Biochemist: The target is a helix-turn-helix transcriptional regulator from the Terrabacteria group.

Target sequence: MTLNLNVEYLREILNTRGWSERQFALKTGLSSSTVSRILNKKRGVGAKTLLAIREALKDIPLEKLFFIN

Starting binder: SAEEELAEALKSAAKEFLESVGEELEEKGEEGRKITEKDLKDVLEASSMMFEVFIAQKRQKGASEKQLEKLRKLADKYLEALEKAFRKLINQ

Here is the predicted structure of the unmutated complex.
């Protein structure tokens, strides 16, 4: 059972808000490399990633951004 | 039983999440940064959030409130154990 980011939904949010990947990195405090790997599903979601995305997107319920499969 | 299956699923999700946390800590070590009390606080908060997602999904799939409460208690025990183990790493 693994915690996953709903990358497709996140990309829709970023597009709606007009945020580039670089701007998302700045808002989350994650490195641009980390953001790129997460959006391309090249690494798992750990503590730093979960907190950073949650903080940048406080208005969105966790269960819409993340899922466990 | 269904209760045992839910408990094992929670433990599996926690194990996989801890592995992802380990990947992040490895990156921090490669950058020469030390693991701190703040890292522990963050890991505990993030683990609690992961359990929140897990429980929300089981509720959506029809788990009873009694089953969900048992999962919350198990999650609390996990967080206590994680804090104890993590503090040993900080104090080494």
């Amino acid at each position: 059972m693994t915690l996953n980011l709903n990358v497709e939904y996140l990309r829709e949010i970023l597009n709606t808000r007009g945020w580039s990947e670089r701007q998302f990195a700045l808002k989350t405090g994650l490195s641009s490399s980390t953001v790129s790997r997460i959006l391309n599903k090249k690494r798992g979601v750990g503590a730093k990633t979960l907190l950073a995305i949650r903080e940048a997107l406080k208005d969105i319920p966790l269960e819409k951004l993340f899922f466990i499969n | 039983s269904a209760e045992e299956e839910l408990a094992e699923a929670l433990k599996s999700a926690a194990k996989e999440f801890l592995e992802s946390v380990g990947e992040e800590l490895e990156e921090k070590g490669e950058e020469g940064r030390k693991i701190t009390e703040k890292d522990l606080k963050d890991v505990l908060e993030a683990s609690s959030m992961m359990f929140e997602v897990f429980i929300a999904q089981k509720r959506q799939k029809g788990a009873s409130e009694k089953q969900l409460e048992k999962l919350r208690k198990l999650a609390d025990k996990y967080l206590e154990a994680l804090e104890k183990a993590f503090r040993k790493l900080i104090n080494q």

Structural biologist: The structures and binding changes we discuss are computed predictions, not experimental observations.

Biochemist: The first round swaps S20G and M49I into the binder. What happens?

Structural biologist: Ser20 only grazes the target, while Met49 rests against target Leu50, Leu51, Arg54 and Leu62. The pair is predicted to weaken binding, so the starting design remains the incumbent. Ile49 misses Leu51, perhaps because its branched shape fits differently, and glycine may loosen the first helix.

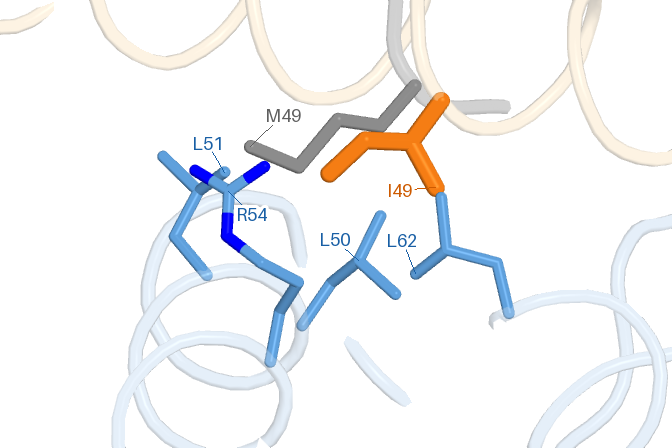
M49I, with the old side chain gray, the new one orange, and target Leu50, Leu51, Arg54 and Leu62 blue. Only one of the repeated predictions is pictured each time, with dashes for its possible hydrogen bonds; the text counts only contacts that most of the models share.

Biochemist: What about E16Y, V53Y and Q57V?

Structural biologist: Glu16 touches target Met1, Val53 nestles among target Leu62, Phe66, Phe67 and Ile68, and Gln57 hydrogen-bonds to that isoleucine's backbone. Predicted binding weakens sharply, and the swaps are dropped. No reliable pose emerges, so crowding by Tyr53 is only a guess.

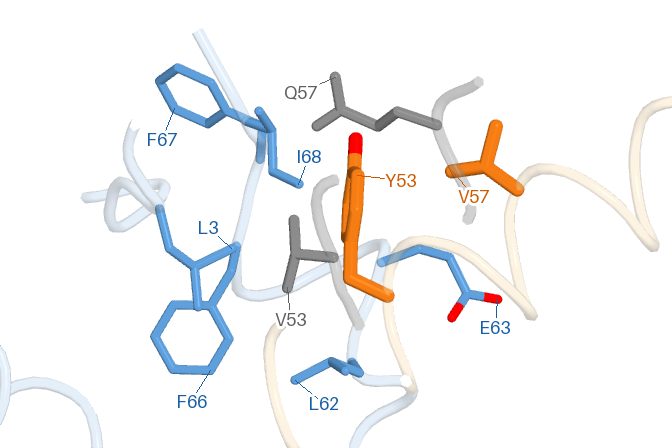
V53Y and Q57V near target Leu62, Phe66, Phe67 and Ile68.

Biochemist: How do A9I and A46G fare?

Structural biologist: Ala9 brushes target Met1, and Ala46, in the second helix, sits against target Ala47, Leu50 and Leu51. They are predicted to weaken binding greatly, and the incumbent stays. Ile9 reaches target Met1 and Ile68, but Gly46 makes little contact and the binder shifts. Alanine's methyl group may help seat the helix.

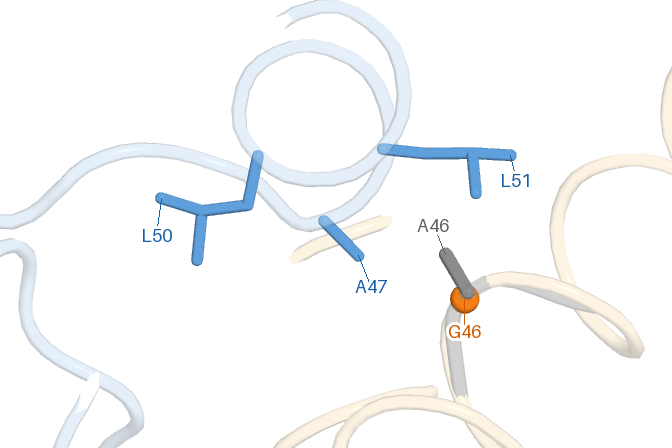
A46G beside target Ala47, Leu50 and Leu51.

Biochemist: And A13G with E16R, both in the first helix?

Structural biologist: Ala13 contacts target Ile68, and Glu16 lies against target Met1. Binding is expected to weaken, so neither is kept. Gly13 loses its contact, Arg16 moves to target Thr2, and binder Phe17 leaves target Leu3, Gly46 and Leu50. That lost packing probably outweighs gains elsewhere.

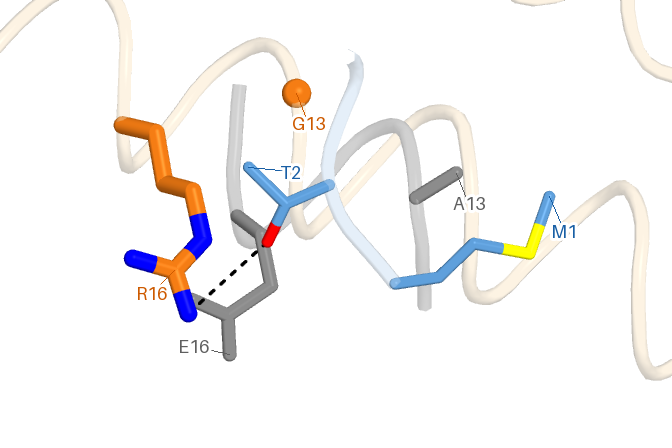
E16R and A13G near target Met1 and Thr2, with the old binder overlaid on the new pose.

Biochemist: What comes of E16N and R33S?

Structural biologist: Glu16 again starts on target Met1, while Arg33 sits in a binder loop without lasting target contact. This round is predicted to strengthen binding and becomes the incumbent. Asn16 hydrogen-bonds to the target's Met1 backbone and to Thr2. Its short amide can both donate and accept hydrogen bonds, which plausibly suits this chain end, though the loop swap may contribute.

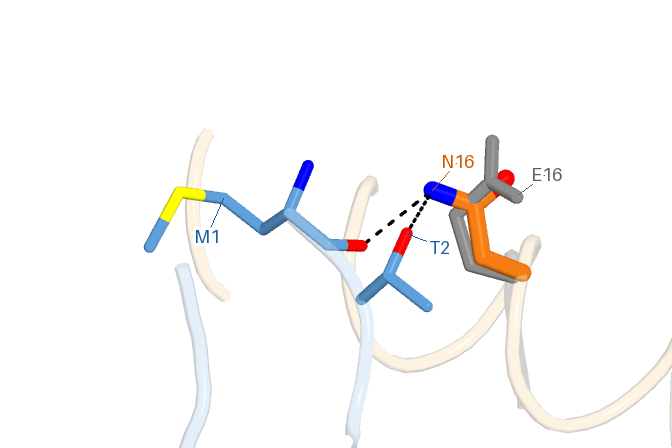
E16N beside target Met1 and Thr2.

Biochemist: From there, what do A46F and M50F do?

Structural biologist: Ala46 meets target Ala47 and Leu51, and Met50 meets target Leu3 and Ile68. The prediction is weaker binding, so both are discarded. The rings reach more target residues, but binder Ser12 and Asn16 lose their hydrogen bonds to the target's Met1 backbone. The added bulk may push the first helix out of place.

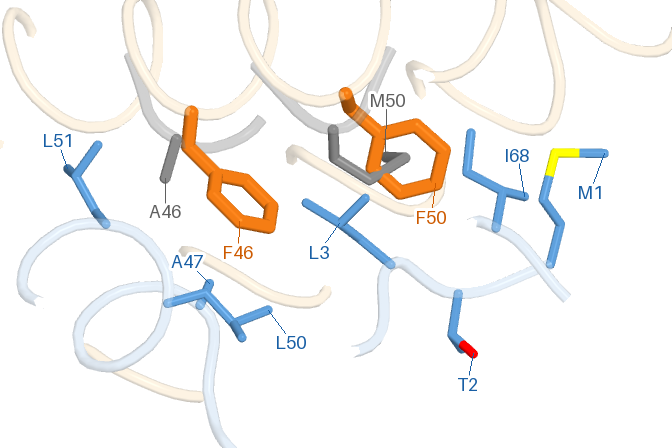
M50F and A46F among target Met1, Leu3, Ala47, Leu50 and Ile68.

Biochemist: How about M49F with F54V?

Structural biologist: Met49 covers the target's leucine patch beside Arg54, and binder Phe54 touches target Ile68. Modelled binding weakens greatly, and the incumbent holds. Phe49 trades target Leu51 for Phe66. Val54 still touches Ile68, but binder Met50 and Val53 lose it, suggesting that the neighboring packing is disturbed.

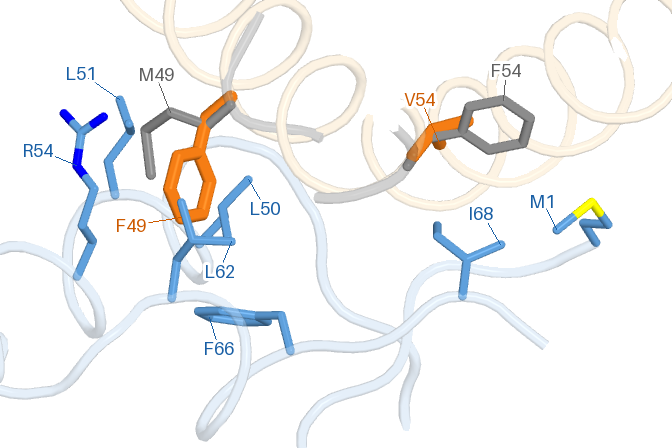
M49F and F54V with target Leu50, Leu51, Arg54, Leu62, Phe66 and Ile68.

Biochemist: And if M49F comes with A9R instead?

Structural biologist: Met49 starts on the same patch, and Ala9 hardly reaches target Met1. This pair is also predicted to weaken binding greatly and is dropped. Arg9 leans on Met1, while Phe49 gains target Phe66 but loses Leu51 and Arg54. The rigid ring is the common suspect, although it never appears alone.

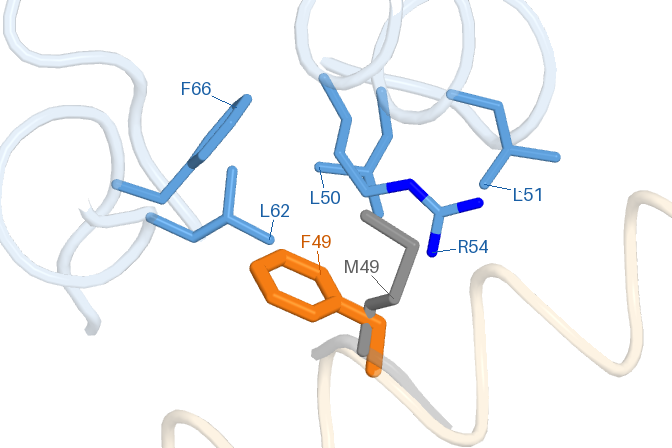
M49F among target Leu50, Leu51, Arg54, Leu62 and Phe66.

Biochemist: What happens with E24R and M49Q?

Structural biologist: Glu24 hydrogen-bonds to the target backbone from Gly46 through Thr49, and Met49 lies on the leucines. A large weakening of binding is predicted, so the incumbent stands. There is no trustworthy pose to inspect. Still, a carboxylate suits backbone NH groups at the start of a helix, and arginine's side chain cannot accept those bonds.

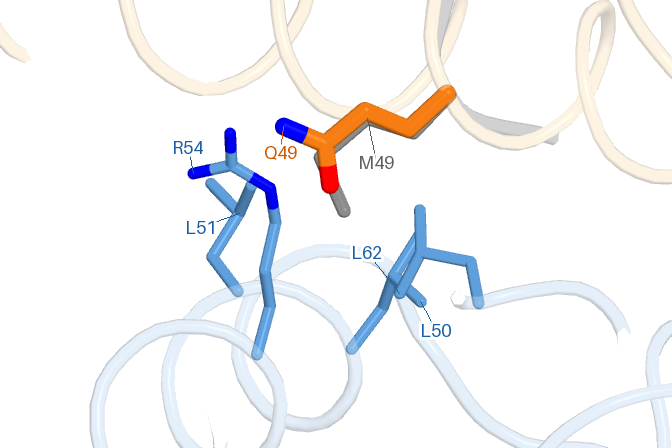
M49Q near target Leu50, Leu51, Arg54 and Leu62.

Biochemist: What about V21I and K58G?

Structural biologist: Val21 contacts target Ala47, and Lys58 skims target Met1. Predicted binding is essentially unchanged, and neither swap is adopted. Ile21 keeps the same contact, and Gly58 gives up only a marginal one, so the interface apparently changes little.

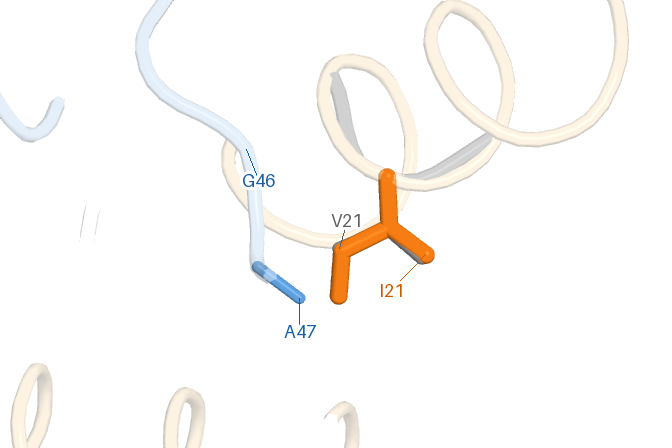
V21I beside target Gly46 and Ala47.

Biochemist: How does the round with F17E and Q57Y go?

Structural biologist: Phe17 lies across target Leu3, Gly46 and Leu50, while Gln57 bonds to the target's Ile68 backbone. The swaps are predicted to weaken binding severely and are left behind. Glu17 merely grazes target Ala47, and Tyr57 finds no stable partner. Putting a charge at a hydrophobic patch and losing a hydrogen bond could both be costly.

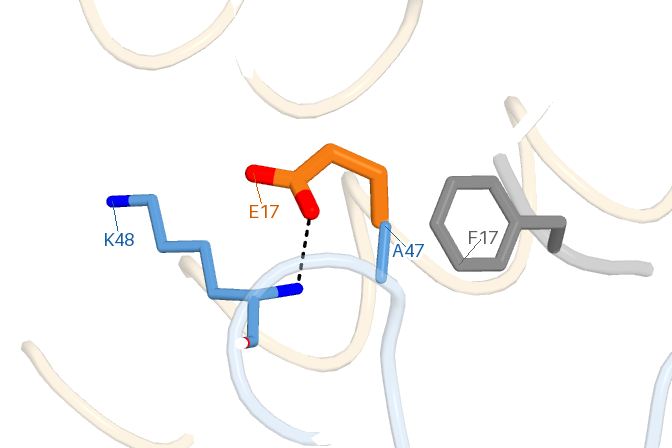
F17E near target Ala47 and Lys48, with the old binder superimposed on the new pose.

Biochemist: And M50F paired with A81G?

Structural biologist: Met50 touches target Leu3 and Ile68, whereas Ala81, in the third helix, has no regular target contact. Computed binding weakens, leaving the incumbent in place. Phe50 keeps both partners, but binder Ser12 loses its bond to target Met1, as in the earlier Phe50 variant. The ring may be too bulky, though glycine could also destabilize its helix.

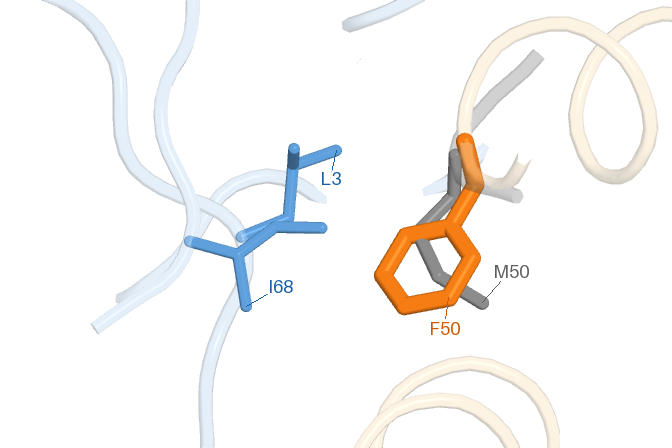
M50F with target Leu3 and Ile68.

Biochemist: What do E24R, E27L and Q57R do together?

Structural biologist: Glu24 and Gln57 both bond to target backbone, and Glu27 forms a salt bridge with target Arg43. Binding is predicted to weaken drastically, so none carries forward. None of the new residues holds a target contact, and the pose shifts, probably because polar anchors vanish at both ends of the interface.

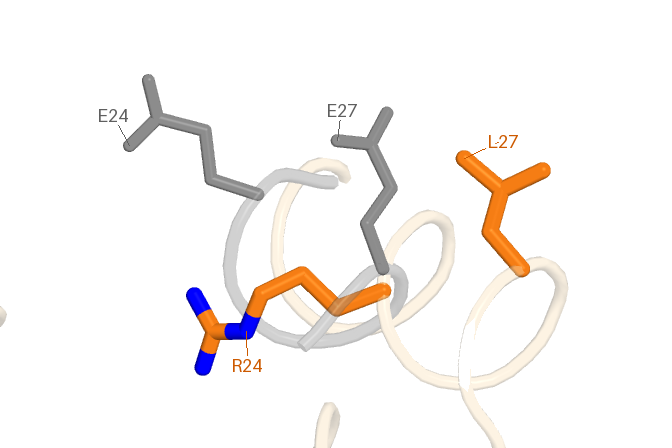
E24R and E27L, with the old binder overlaid on the new pose and no target residue close enough to draw.

Biochemist: What about S20K and M49S?

Structural biologist: Ser20 lightly brushes target Gly44 through Gly46, and Met49 still contacts target Leu50, Leu51, Arg54 and Leu62. Predicted binding strengthens, making this the incumbent. Ser49 retains Leu50 and hydrogen-bonds to Arg54, which binder Glu45 now also leans against. Lys20 makes only glancing contact, and binder Glu27 loses its salt bridge. A small hydroxyl may suit the arginine at this patch's edge, but the swaps' effects cannot be separated.

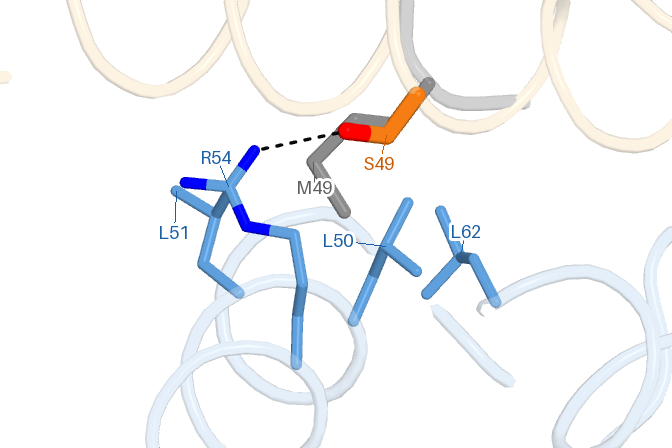
M49S among target Leu50, Leu51, Arg54 and Leu62.

Biochemist: How do A2V, E45S and F86V turn out?

Structural biologist: Binder Ala2 and Phe86 lie outside the interface. Glu45 touches target Leu51 and forms a salt bridge with target Arg54. The combination is predicted to strengthen binding, and all three are kept. Ser45 hydrogen-bonds to Arg54, including through backbone, while neither valine engages the target. Neighboring serines may hold that arginine well, although the valines could act indirectly.

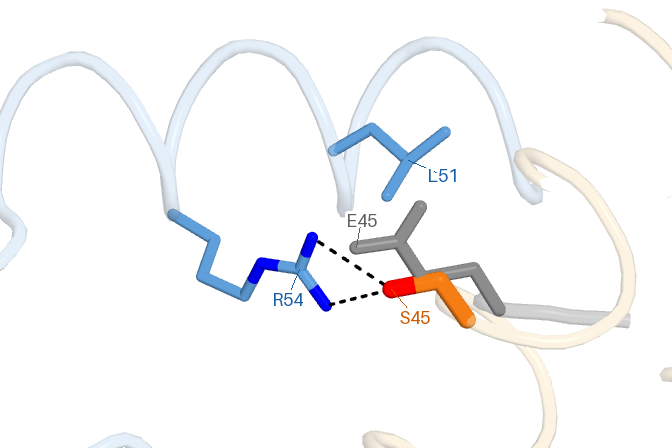
E45S beside target Leu51 and Arg54.

Biochemist: And A9Y, K20V and S45W?

Structural biologist: Ala9 grazes target Met1, Lys20 now rests on target Gly46, and Ser45 bonds to target Arg54. Much weaker binding is predicted, so the incumbent remains. Tyr9 contacts Met1 and Val20 keeps Gly46, but Trp45 settles on target Leu51 without the hydrogen bonds to Arg54. Their loss is a plausible cause.

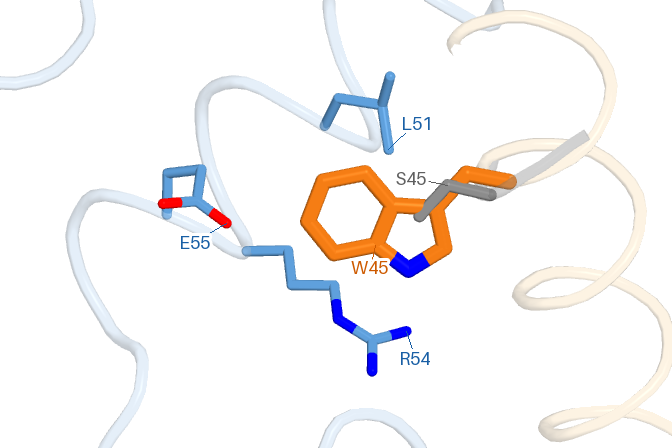
S45W near target Leu51, Arg54 and Glu55.

Biochemist: What follows from E24W, A46M and S49D?

Structural biologist: Glu24 bonds to the backbone of target Ala47 and Lys48, Ala46 fits against target Ala47 and Leu51, and Ser49 meets target Leu50 and Arg54. These swaps are expected to weaken binding greatly and are rejected. With no dependable pose, contacts cannot explain it. Losing the backbone anchor and crowding a tight spot are both possibilities.

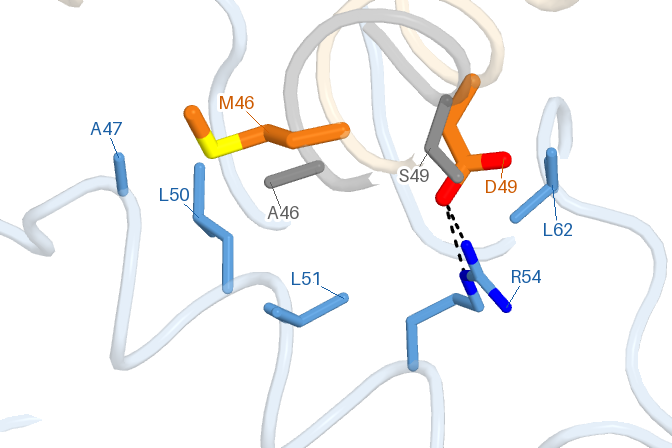
A46M and S49D with target Ala47, Leu50, Leu51, Arg54 and Leu62.

Biochemist: Which design is best overall?

Structural biologist: The one carrying A2V, E16N, S20K, R33S, E45S, M49S and F86V, which together are predicted to strengthen binding greatly over the start.

Final binder: SVEEELAEALKSAAKNFLEKVGEELEEKGEEGSKITEKDLKDVLSASSSMFEVFIAQKRQKGASEKQLEKLRKLADKYLEALEKAVRKLINQ

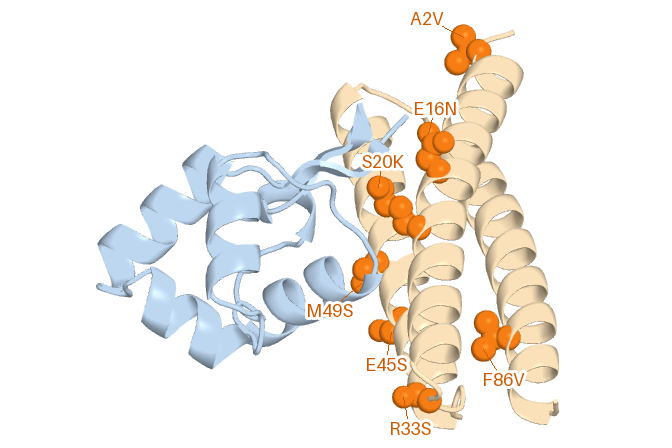
The final complex, with the target pale blue, the binder pale orange, and side chains that differ from the start as orange spheres.

Biochemist: So what does this target want from a binder?

Structural biologist: The predictions favor a hydrophobic center, with binder Phe17 on target Leu3 and Leu50, a small Ala46 against target Ala47 and Leu51, and binder Met50, Val53 and Phe54 around target Ile68. At the rim they favor hydrogen bonds to target backbone: binder Ser12 and Asn16 to Met1, Glu24 to Ala47 and Lys48, and Gln57 to Ile68. Serines at binder positions 45 and 49 appear to suit target Arg54.

On the binder, they disfavor aromatic rings at 45, 46, 49, 50 and 53, glycine at 13, 20 and 46, a negative charge at 17, and replacing Glu24 or Gln57. Because every swap comes with others, each preference is an inference.